Side chain replacements in a minibinder for ribosomal protein uL10

The target was large ribosomal subunit protein uL10 from Candidatus Wildermuthbacteria.

Target sequence: MPKTKAQKATTLKGLGEHVEKQHSILFINYKGIKVKELLVLRKQLKDLGAKLQVAKKTLLKKALQEKGIDMDLKGMEGQIAAIFSFQDAFSPIKSVAAFAKTAENIKILGGYIESQVRDERAMKEIASLPSKEELLGRLVGSIASPMSGFLTVMQGNIKGLVVALNAIANK

Starting binder: DWRFRWTDNDGEEFEFVFDPDGMSDEELAEEMMMIYRDQIDFDDDEEADRFFDALEDFRDRLR

In silico complex, binder last:
């Protein structure tokens, strides 16, 4: 069955729904990927509430434009995919970046997160940030860590210290 | 490692690497079907048929 105007309209509608529902979009080039690794990546993304989708750049651009996102895809050449995150905006990006450290053929090209178009460097920096849960876990662990006389005093005022640290972080 | 190379109607180059060692024929077919189904956005049925033929030829060489 040929991909007619109707089939392209259906693909565009599906892309439009993904662009509307997304909390982030990550673009990658994955030319030369081992198919076994690609299946692992697809499963990891699915478990994180994300989807790796392949579409023509012209359809991707059109879907983005229809949702008010002006993103230049011209510099994205070859075998590219869009990864739409539908739950947590950051976890799929961090997962792909970690995967790319062991899979030589995955290159982060850029994305869209926090209502901003982001280049490759910005997306890599975002991928390196600790999660909110990691930051909270580190703060609680650091405060509760066993340090001799200092910790004994701090345990008496741990609630006050947590409040002070939150006030600093919220500034 | 066995490299499948494809150039679409727009001139965009695709490459997928298969490692058949320790893989059943059914597992390999499933990987190839995933690529056909999910990893190429075909312009039309002619491009899809050309891809499928190329993929079948590639699979036959692996035997």
């Amino acid at each position: 069955m040929p991909k007619t105007k109707a089939q392209k309209a259906t693909t565009l509608k599906g892309l439009g729904e993904h662009v509307e529902k997304q909390h982030s979009i990550l673009f990658i080039n994955y030319k030369g990927i081992k198919v076994k690794e690609l299946l692992v990546l697809r499963k990891q993304l699915k478990d994180l509430g994300a989807k790796l989708q392949v579409a023509k750049k012209t359809l991707l651009k059109k879907a983005l434009q229809e949702k008010g996102i002006d993103m230049d895809l011209k510099g994205m050449e070859g075998q590219i995919a869009a990864i739409f995150s539908f739950q947590d905006a950051f976890s799929p990006i961090k997962s792909v970046a970690a995967f790319a450290k062991t899979a030589e053929n995955i290159k982060i090209l850029g994305g869209y997160i926090e209502s901003q178009v982001r280049d490759e460097r910005a997306m890599k920096e975002i991928a390196s940030l600790p999660s909110k849960e990691e930051l909270l876990g580190r703060l609680v662990g650091s405060i509760a860590s066993p340090m001799s006389g200092f910790l004994t005093v701090m345990q008496g005022n741990i609630k006050g210290l947590v409040v002070a640290l939150n006030a600093i972080a919220n500034k | 490692d066995w490299r499948f190379r494809w150039t679409d109607n727009d001139g965009e180059e695709f490459e997928f690497v298969f490692d058949p060692d320790g893989m059943s024929d059914e597992e390999l077919a499933e990987e190839m079907m995933m690529i056909y189904r999910d990893q190429i956005d075909f312009d039309d049925d002619e491009e899809a048929d050309r891809f499928f033929d190329a993929l079948e030829d590639f699979r036959d060489r692996l035997r």

Nothing here was measured in a lab: every structure and every outcome is a computed prediction.

With E15I, F16L, F18N and F42Y applied to the starting binder, binding was presumably much reduced. The binder's second strand had lain along the target, with E15 against target K31 and G32, and F16 and F18 against V35. The mutant could not be placed reliably, but shrinking both rings may have weakened that packing. The starting design remained the incumbent, the best so far and the base for further replacements.

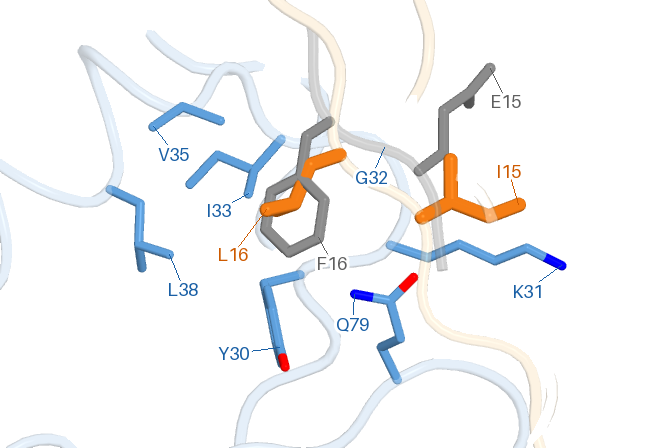
E15I and F16L near target K31, G32, I33 and V35, with old side chains gray, new ones orange and target residues blue. The close-ups each come from a single predicted structure, whose polar contacts are dashed; some don't hold up in repeat predictions, and the text doesn't count them.

E12R, F14M, D38H and D41F were expected to lower affinity sharply, and gave no dependable pose. Binder E12 and D41 had formed salt bridges with target K57 and K3, respectively. Removing three acids and adding an arginine probably suited this lysine-rich surface poorly.

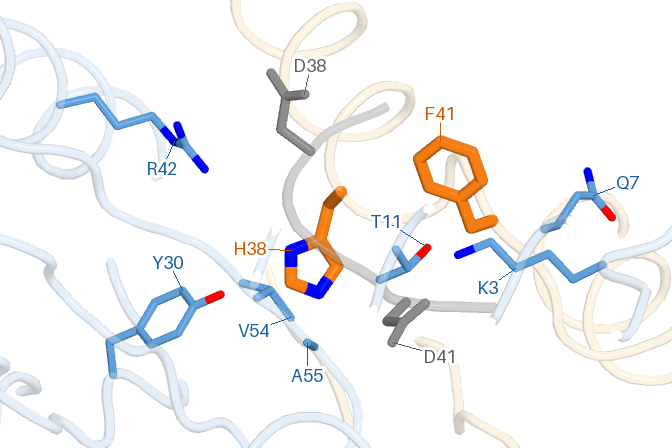
D41F and D38H, laid onto the earlier pose, near target K3, R42 and A55.

Following E31K, M33E, Q39M and I40V, predicted binding was reduced. In a binder loop, Q39 had hydrogen bonded to target Y30 and R42; methionine instead leaned on L38 and R42. The binder shifted, and its E12 and E13 lost their salt bridges, which may have outweighed the new contacts.

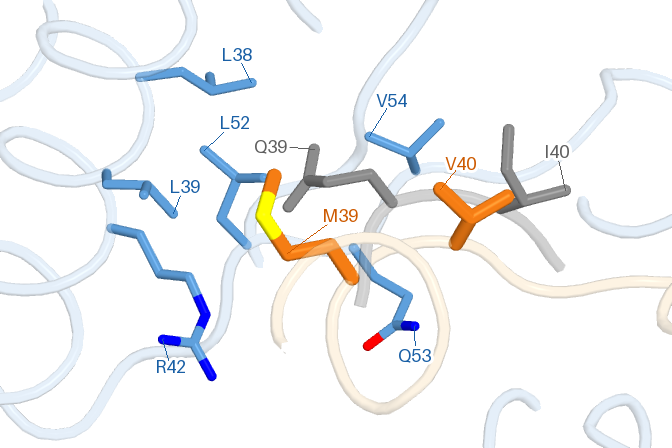
Q39M and I40V near target L38, R42 and V54, with the old binder laid onto the new pose.

The binder bearing D8A, E13R, Q39F and D44Q fell far below the incumbent in the prediction. Binder positions 8 and 13 lost their salt bridges to target K56 and K31, while F39 traded hydrogen bonds for contact with target V54. The pose moved, breaking a backbone hydrogen bond to target G32.

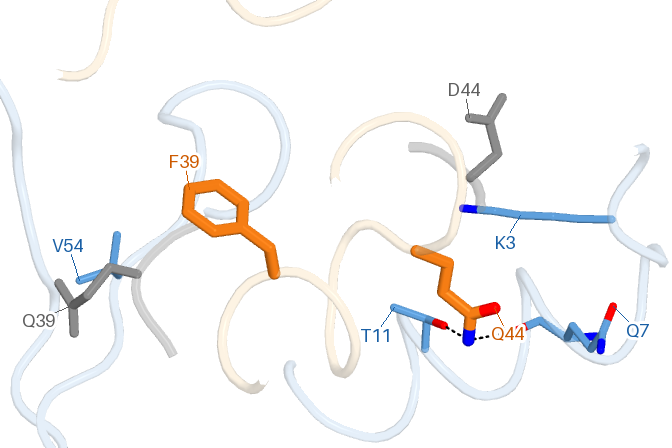
D44Q and Q39F near target K3 and V54, with the old binder laid onto the new pose.

Against the target, F14N, I35F, Q39L and I40F made for a much worse predicted binder. Leucine at 39 touched target L38 and V54 but could not replace glutamine's side chain hydrogen bonds. In the shifted pose, binder E12 also let go of target K57 and G78.

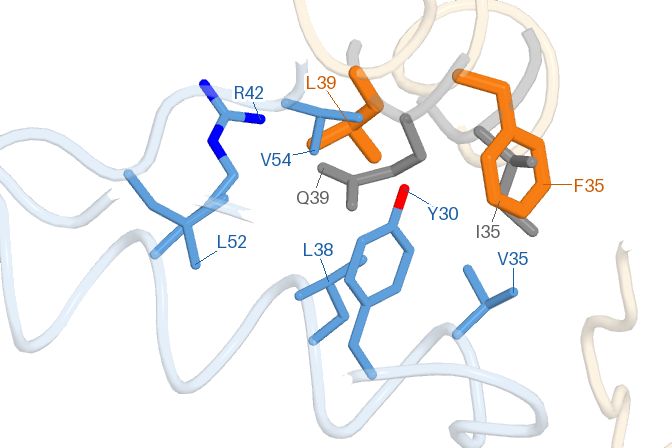
Q39L and I35F near target Y30, V35, L38 and V54.

The model suggested that T7I, F14H, E31H and M34F left affinity about where it was. On the binder's first helix, F34 kept methionine's contacts with target L38 and L39 and added V35 and R42. However, the pose shifted and binder D8, D10 and E12 lost salt bridges, so gains and losses may have cancelled. The incumbent stayed.

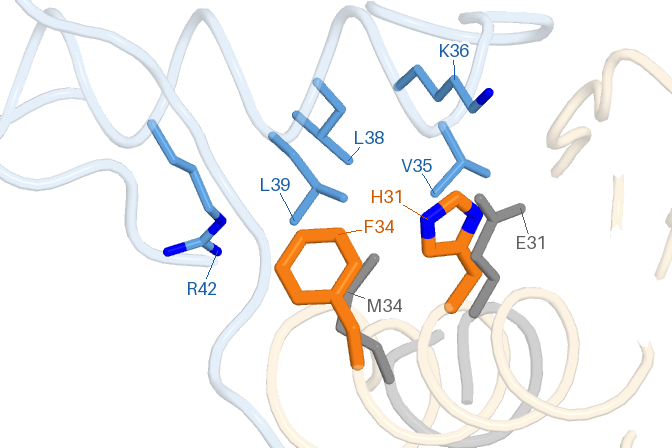
M34F and E31H near target V35, L38, L39 and R42, with the old binder laid onto the new pose.

With E13V, M34D and F42I applied, binding was presumably far weaker, and no trustworthy pose emerged. Aspartate put a charge where methionine had met target L38 and L39, a likely penalty, and valine could not keep binder E13's salt bridge to target K31.

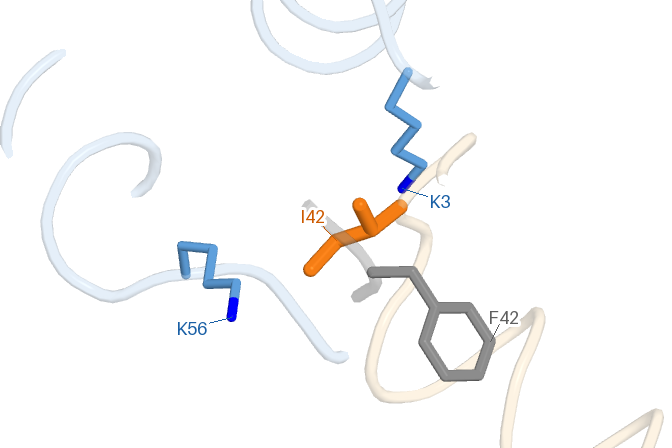
F42I, laid onto the earlier pose, near target K3 and K56.

D10N, D45E and E47Q were expected to lower affinity greatly. Neutral asparagine lost the salt bridge from binder loop residue D10 to target K56, and the pose shifted. The other two positions, on the second helix, had only grazed the target, though their effects could not be separated.

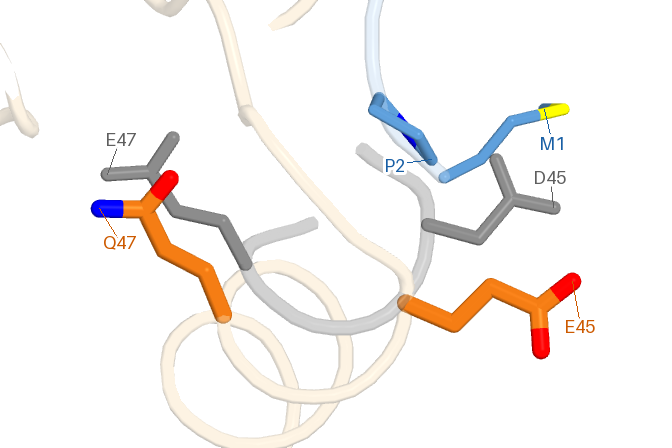
D45E and E47Q near target M1 and P2, with the old binder laid onto the new pose.

Following F16Y, F18M, D38G and Q39M, modelled binding dropped steeply. Tyrosine added hydrogen bonds to target Y30 and Q79, but the binder moved, position 38 lost its backbone bond to target R42, and M39 found no steady partner. Glycine may also have loosened the end of the first helix.

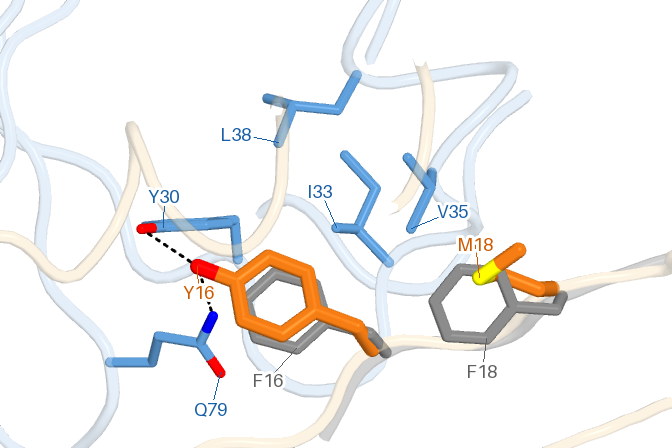
F16Y and F18M near target Y30, I33, V35 and Q79.

The binder bearing E12V, E15R and D38E was predicted to outperform the incumbent. Glutamate at 38, one carbon longer than aspartate, made a salt bridge with target R42 in place of a backbone hydrogen bond. That plausibly helped, although no mutant isolated it. Binder V12 gave up the bridge to target K57 and rested on G78, while binder R15 kept the strand's backbone bonds despite sitting near the like charge of target K31. All three replacements were carried forward.

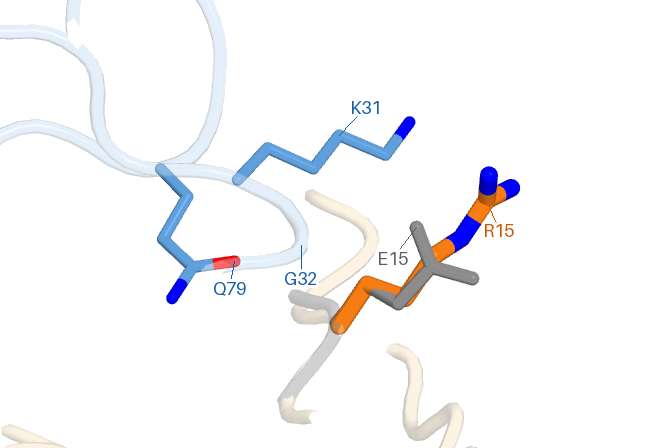
E15R near target K31, G32 and Q79.

D10E, D19N and Q39E made for a far worse predicted binder than the new incumbent, with no reliable placement. Binder D10 and D19 had paired with target K56 and K36. Lengthening one acid and neutralizing the other may have disturbed both pairs, and E39 would have brought a charge beside target L38.

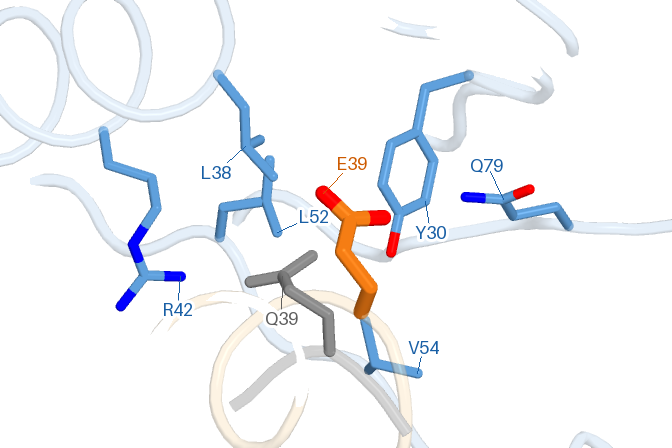
Q39E, laid onto the earlier pose, near target Y30, L38 and R42.

The model suggested that D8E, F16W, E31D and I40L left affinity far lower than before. Binder F16 had fitted against target Y30, I33 and V35, where tryptophan may have been too bulky. With the pose uncertain, the cause remained open.

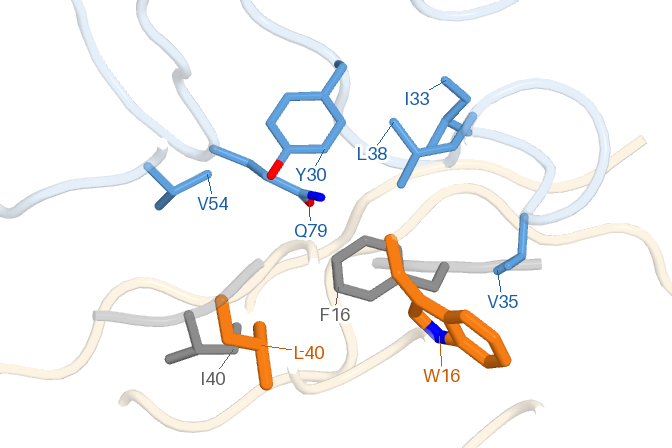
F16W and I40L, laid onto the earlier pose, near target Y30, I33, V35 and V54.

With W2Y, R15E, E31M and Q39M applied, binding was presumably maintained. Restoring binder E15 removed the like charge beside target K31, and binder M39 settled against target Y30, L38 and L52. Both looked favorable, and the contacts did not clearly explain the tie. None of the four was kept.

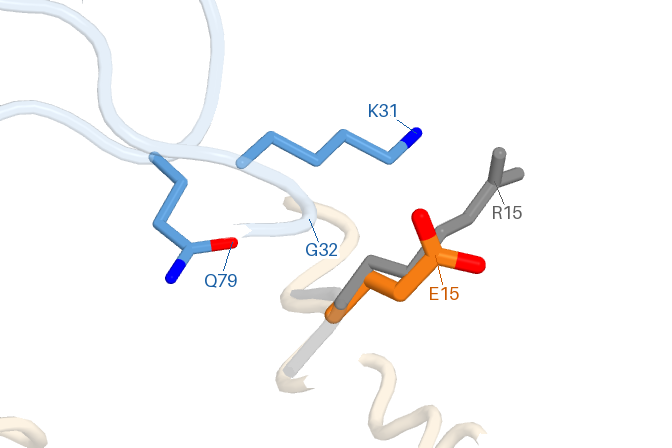
R15E near target K31, G32 and Q79.

D10F, D21S and D45Q were expected to cut affinity heavily, and left the binder without a credible pose. Of these three binder acids, only D10 had held a salt bridge, to target K56. Losing that pair, or negative charge overall, could have been responsible.

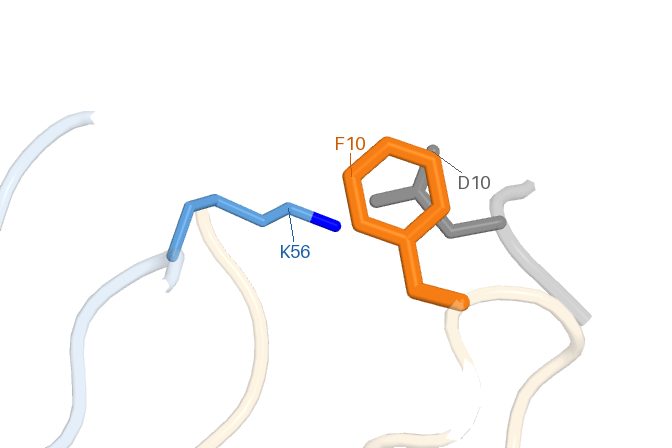
D10F, laid onto the earlier pose, near target K56.

Following P20V, Q39P, I40V and E46A, computed binding was greatly reduced. Only Q39 had been firmly engaged, with target Y30, L38 and R42, and proline merely brushed target V54. Its rigid ring probably offered too little reach for this site.

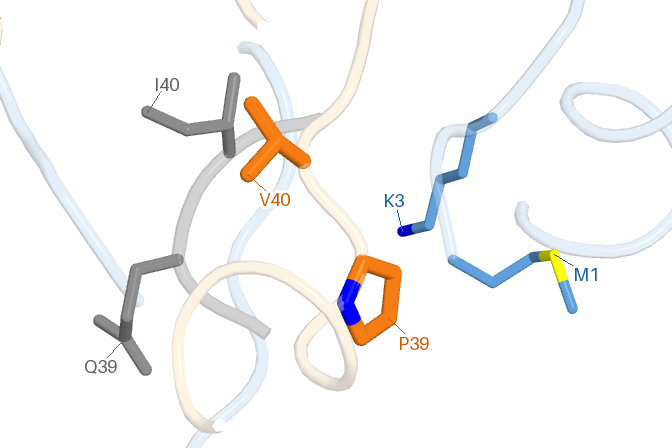
Q39P and I40V with target M1 and K3, the old binder laid onto the new pose.

The binder bearing F14Y, E31W, Q39M and D41W was predicted to trail the incumbent badly. Tryptophan at 41 lay against target K56 and L59 but gave up the salt bridge to K3. The pose shifted, perhaps to accommodate the larger rings, and binder D8 lost its bridge to target K56.

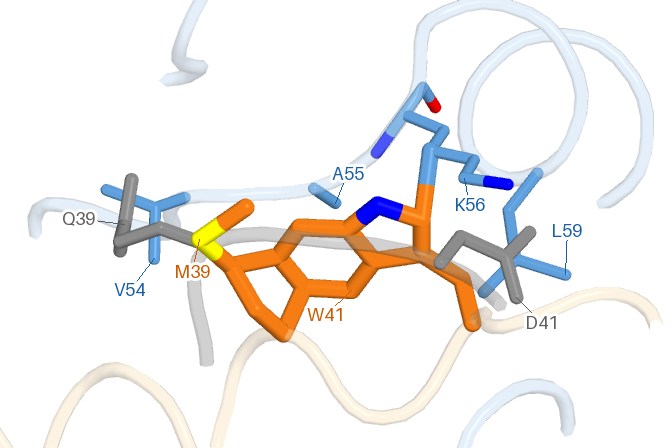
D41W and Q39M near target V54, K56 and L59, with the old binder laid onto the new pose.

Against the target, D8E, R15F and E38M made for a much poorer modelled binder, whose position was unresolved. Methionine could not keep the salt bridge to target R42, and the longer acid at binder position 8 may have fitted target K56 less well.

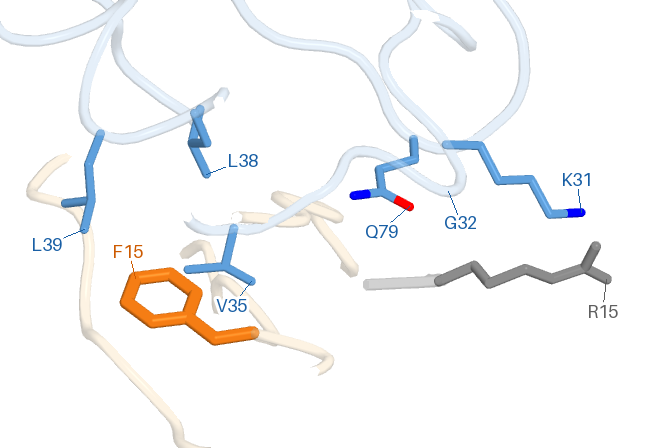
R15F, laid onto the earlier pose, near target K31, G32 and Q79.

The model suggested that E13S, F14Y, D44I and D45Y left affinity much lower, and it offered no convincing pose. Serine removed the charge that had paired with target K31. Binder D44 and D45 had made little contact, but may have added longer-range attraction to the basic target.

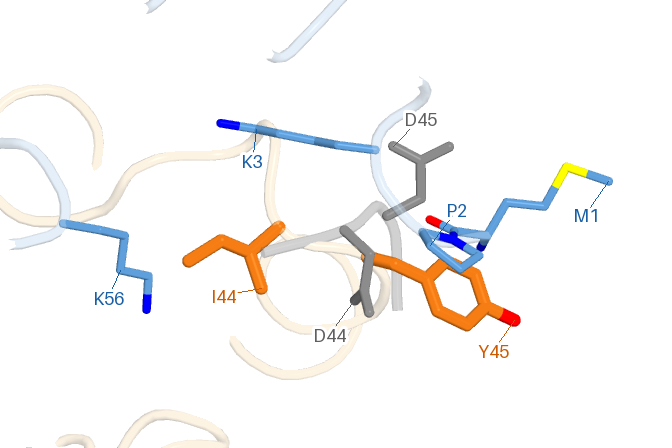
D45Y and D44I, laid onto the earlier pose, near target M1, P2, K3 and K56.

With R15V, D19E, M34F and Q39M applied, binding was presumably enhanced. Valine, which suits strands, kept the backbone bonds at 15 without a positive charge beside target K31. The acid at 19 switched from target K36 to K34. Binder F34 spread across target V35, L38, L39 and R42, while binder M39 nestled among target Y30, L38, L52 and V54. Broader packing and less repulsion probably combined, and all four replacements were kept.

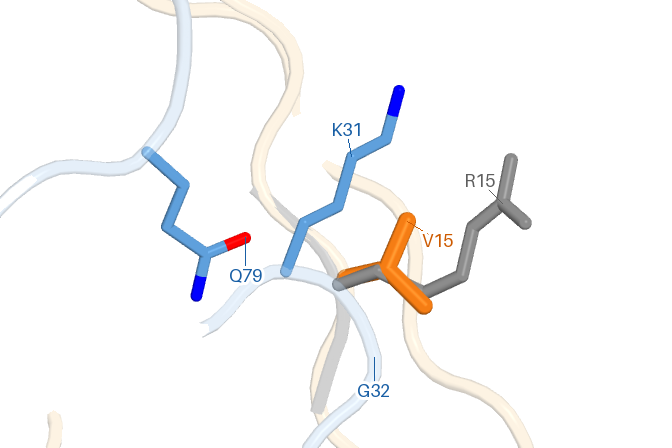
R15V near target K31, G32 and Q79.

That mutant was the best overall, predicted to be far better than the start and modelled with a confident interface. Relative to the starting binder, it carried E12V, E15V, D19E, M34F, D38E and Q39M.

Final binder: DWRFRWTDNDGVEFVFVFEPDGMSDEELAEEMMFIYREMIDFDDDEEADRFFDALEDFRDRLR

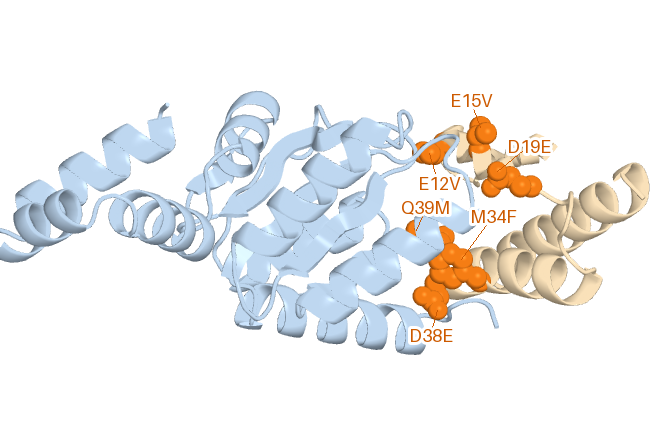
The final complex, with the target pale blue, the binder pale orange and side chains that differ from the start as orange spheres.

For this target, the predictions favored a paired strand beside a hydrophobic patch. Binder V15 and V17 made backbone hydrogen bonds to target G32, I33 and V35, while binder F16, F18, F34 and I35 gathered around target V35. Phenylalanine at 34 and methionine at 39 extended the packing, but neither guaranteed a gain. Mutants with M39 matched or beat the incumbent only when it reached target Y30 and L52.

Around that patch, the predictions favored binder acids facing the target's basic residues: D8, D10 and D43 for K56, E13 for K31, E19 for K34 and E38 for R42, with binder D41 bonding to the backbone of target K56. They disfavored mutants that stripped several acids, altered D8 or D10 even to glutamate, replaced F16, put a ring at 41, or placed a charge at 34 or 39. Because replacements always came in groups, each of these preferences remains an inference.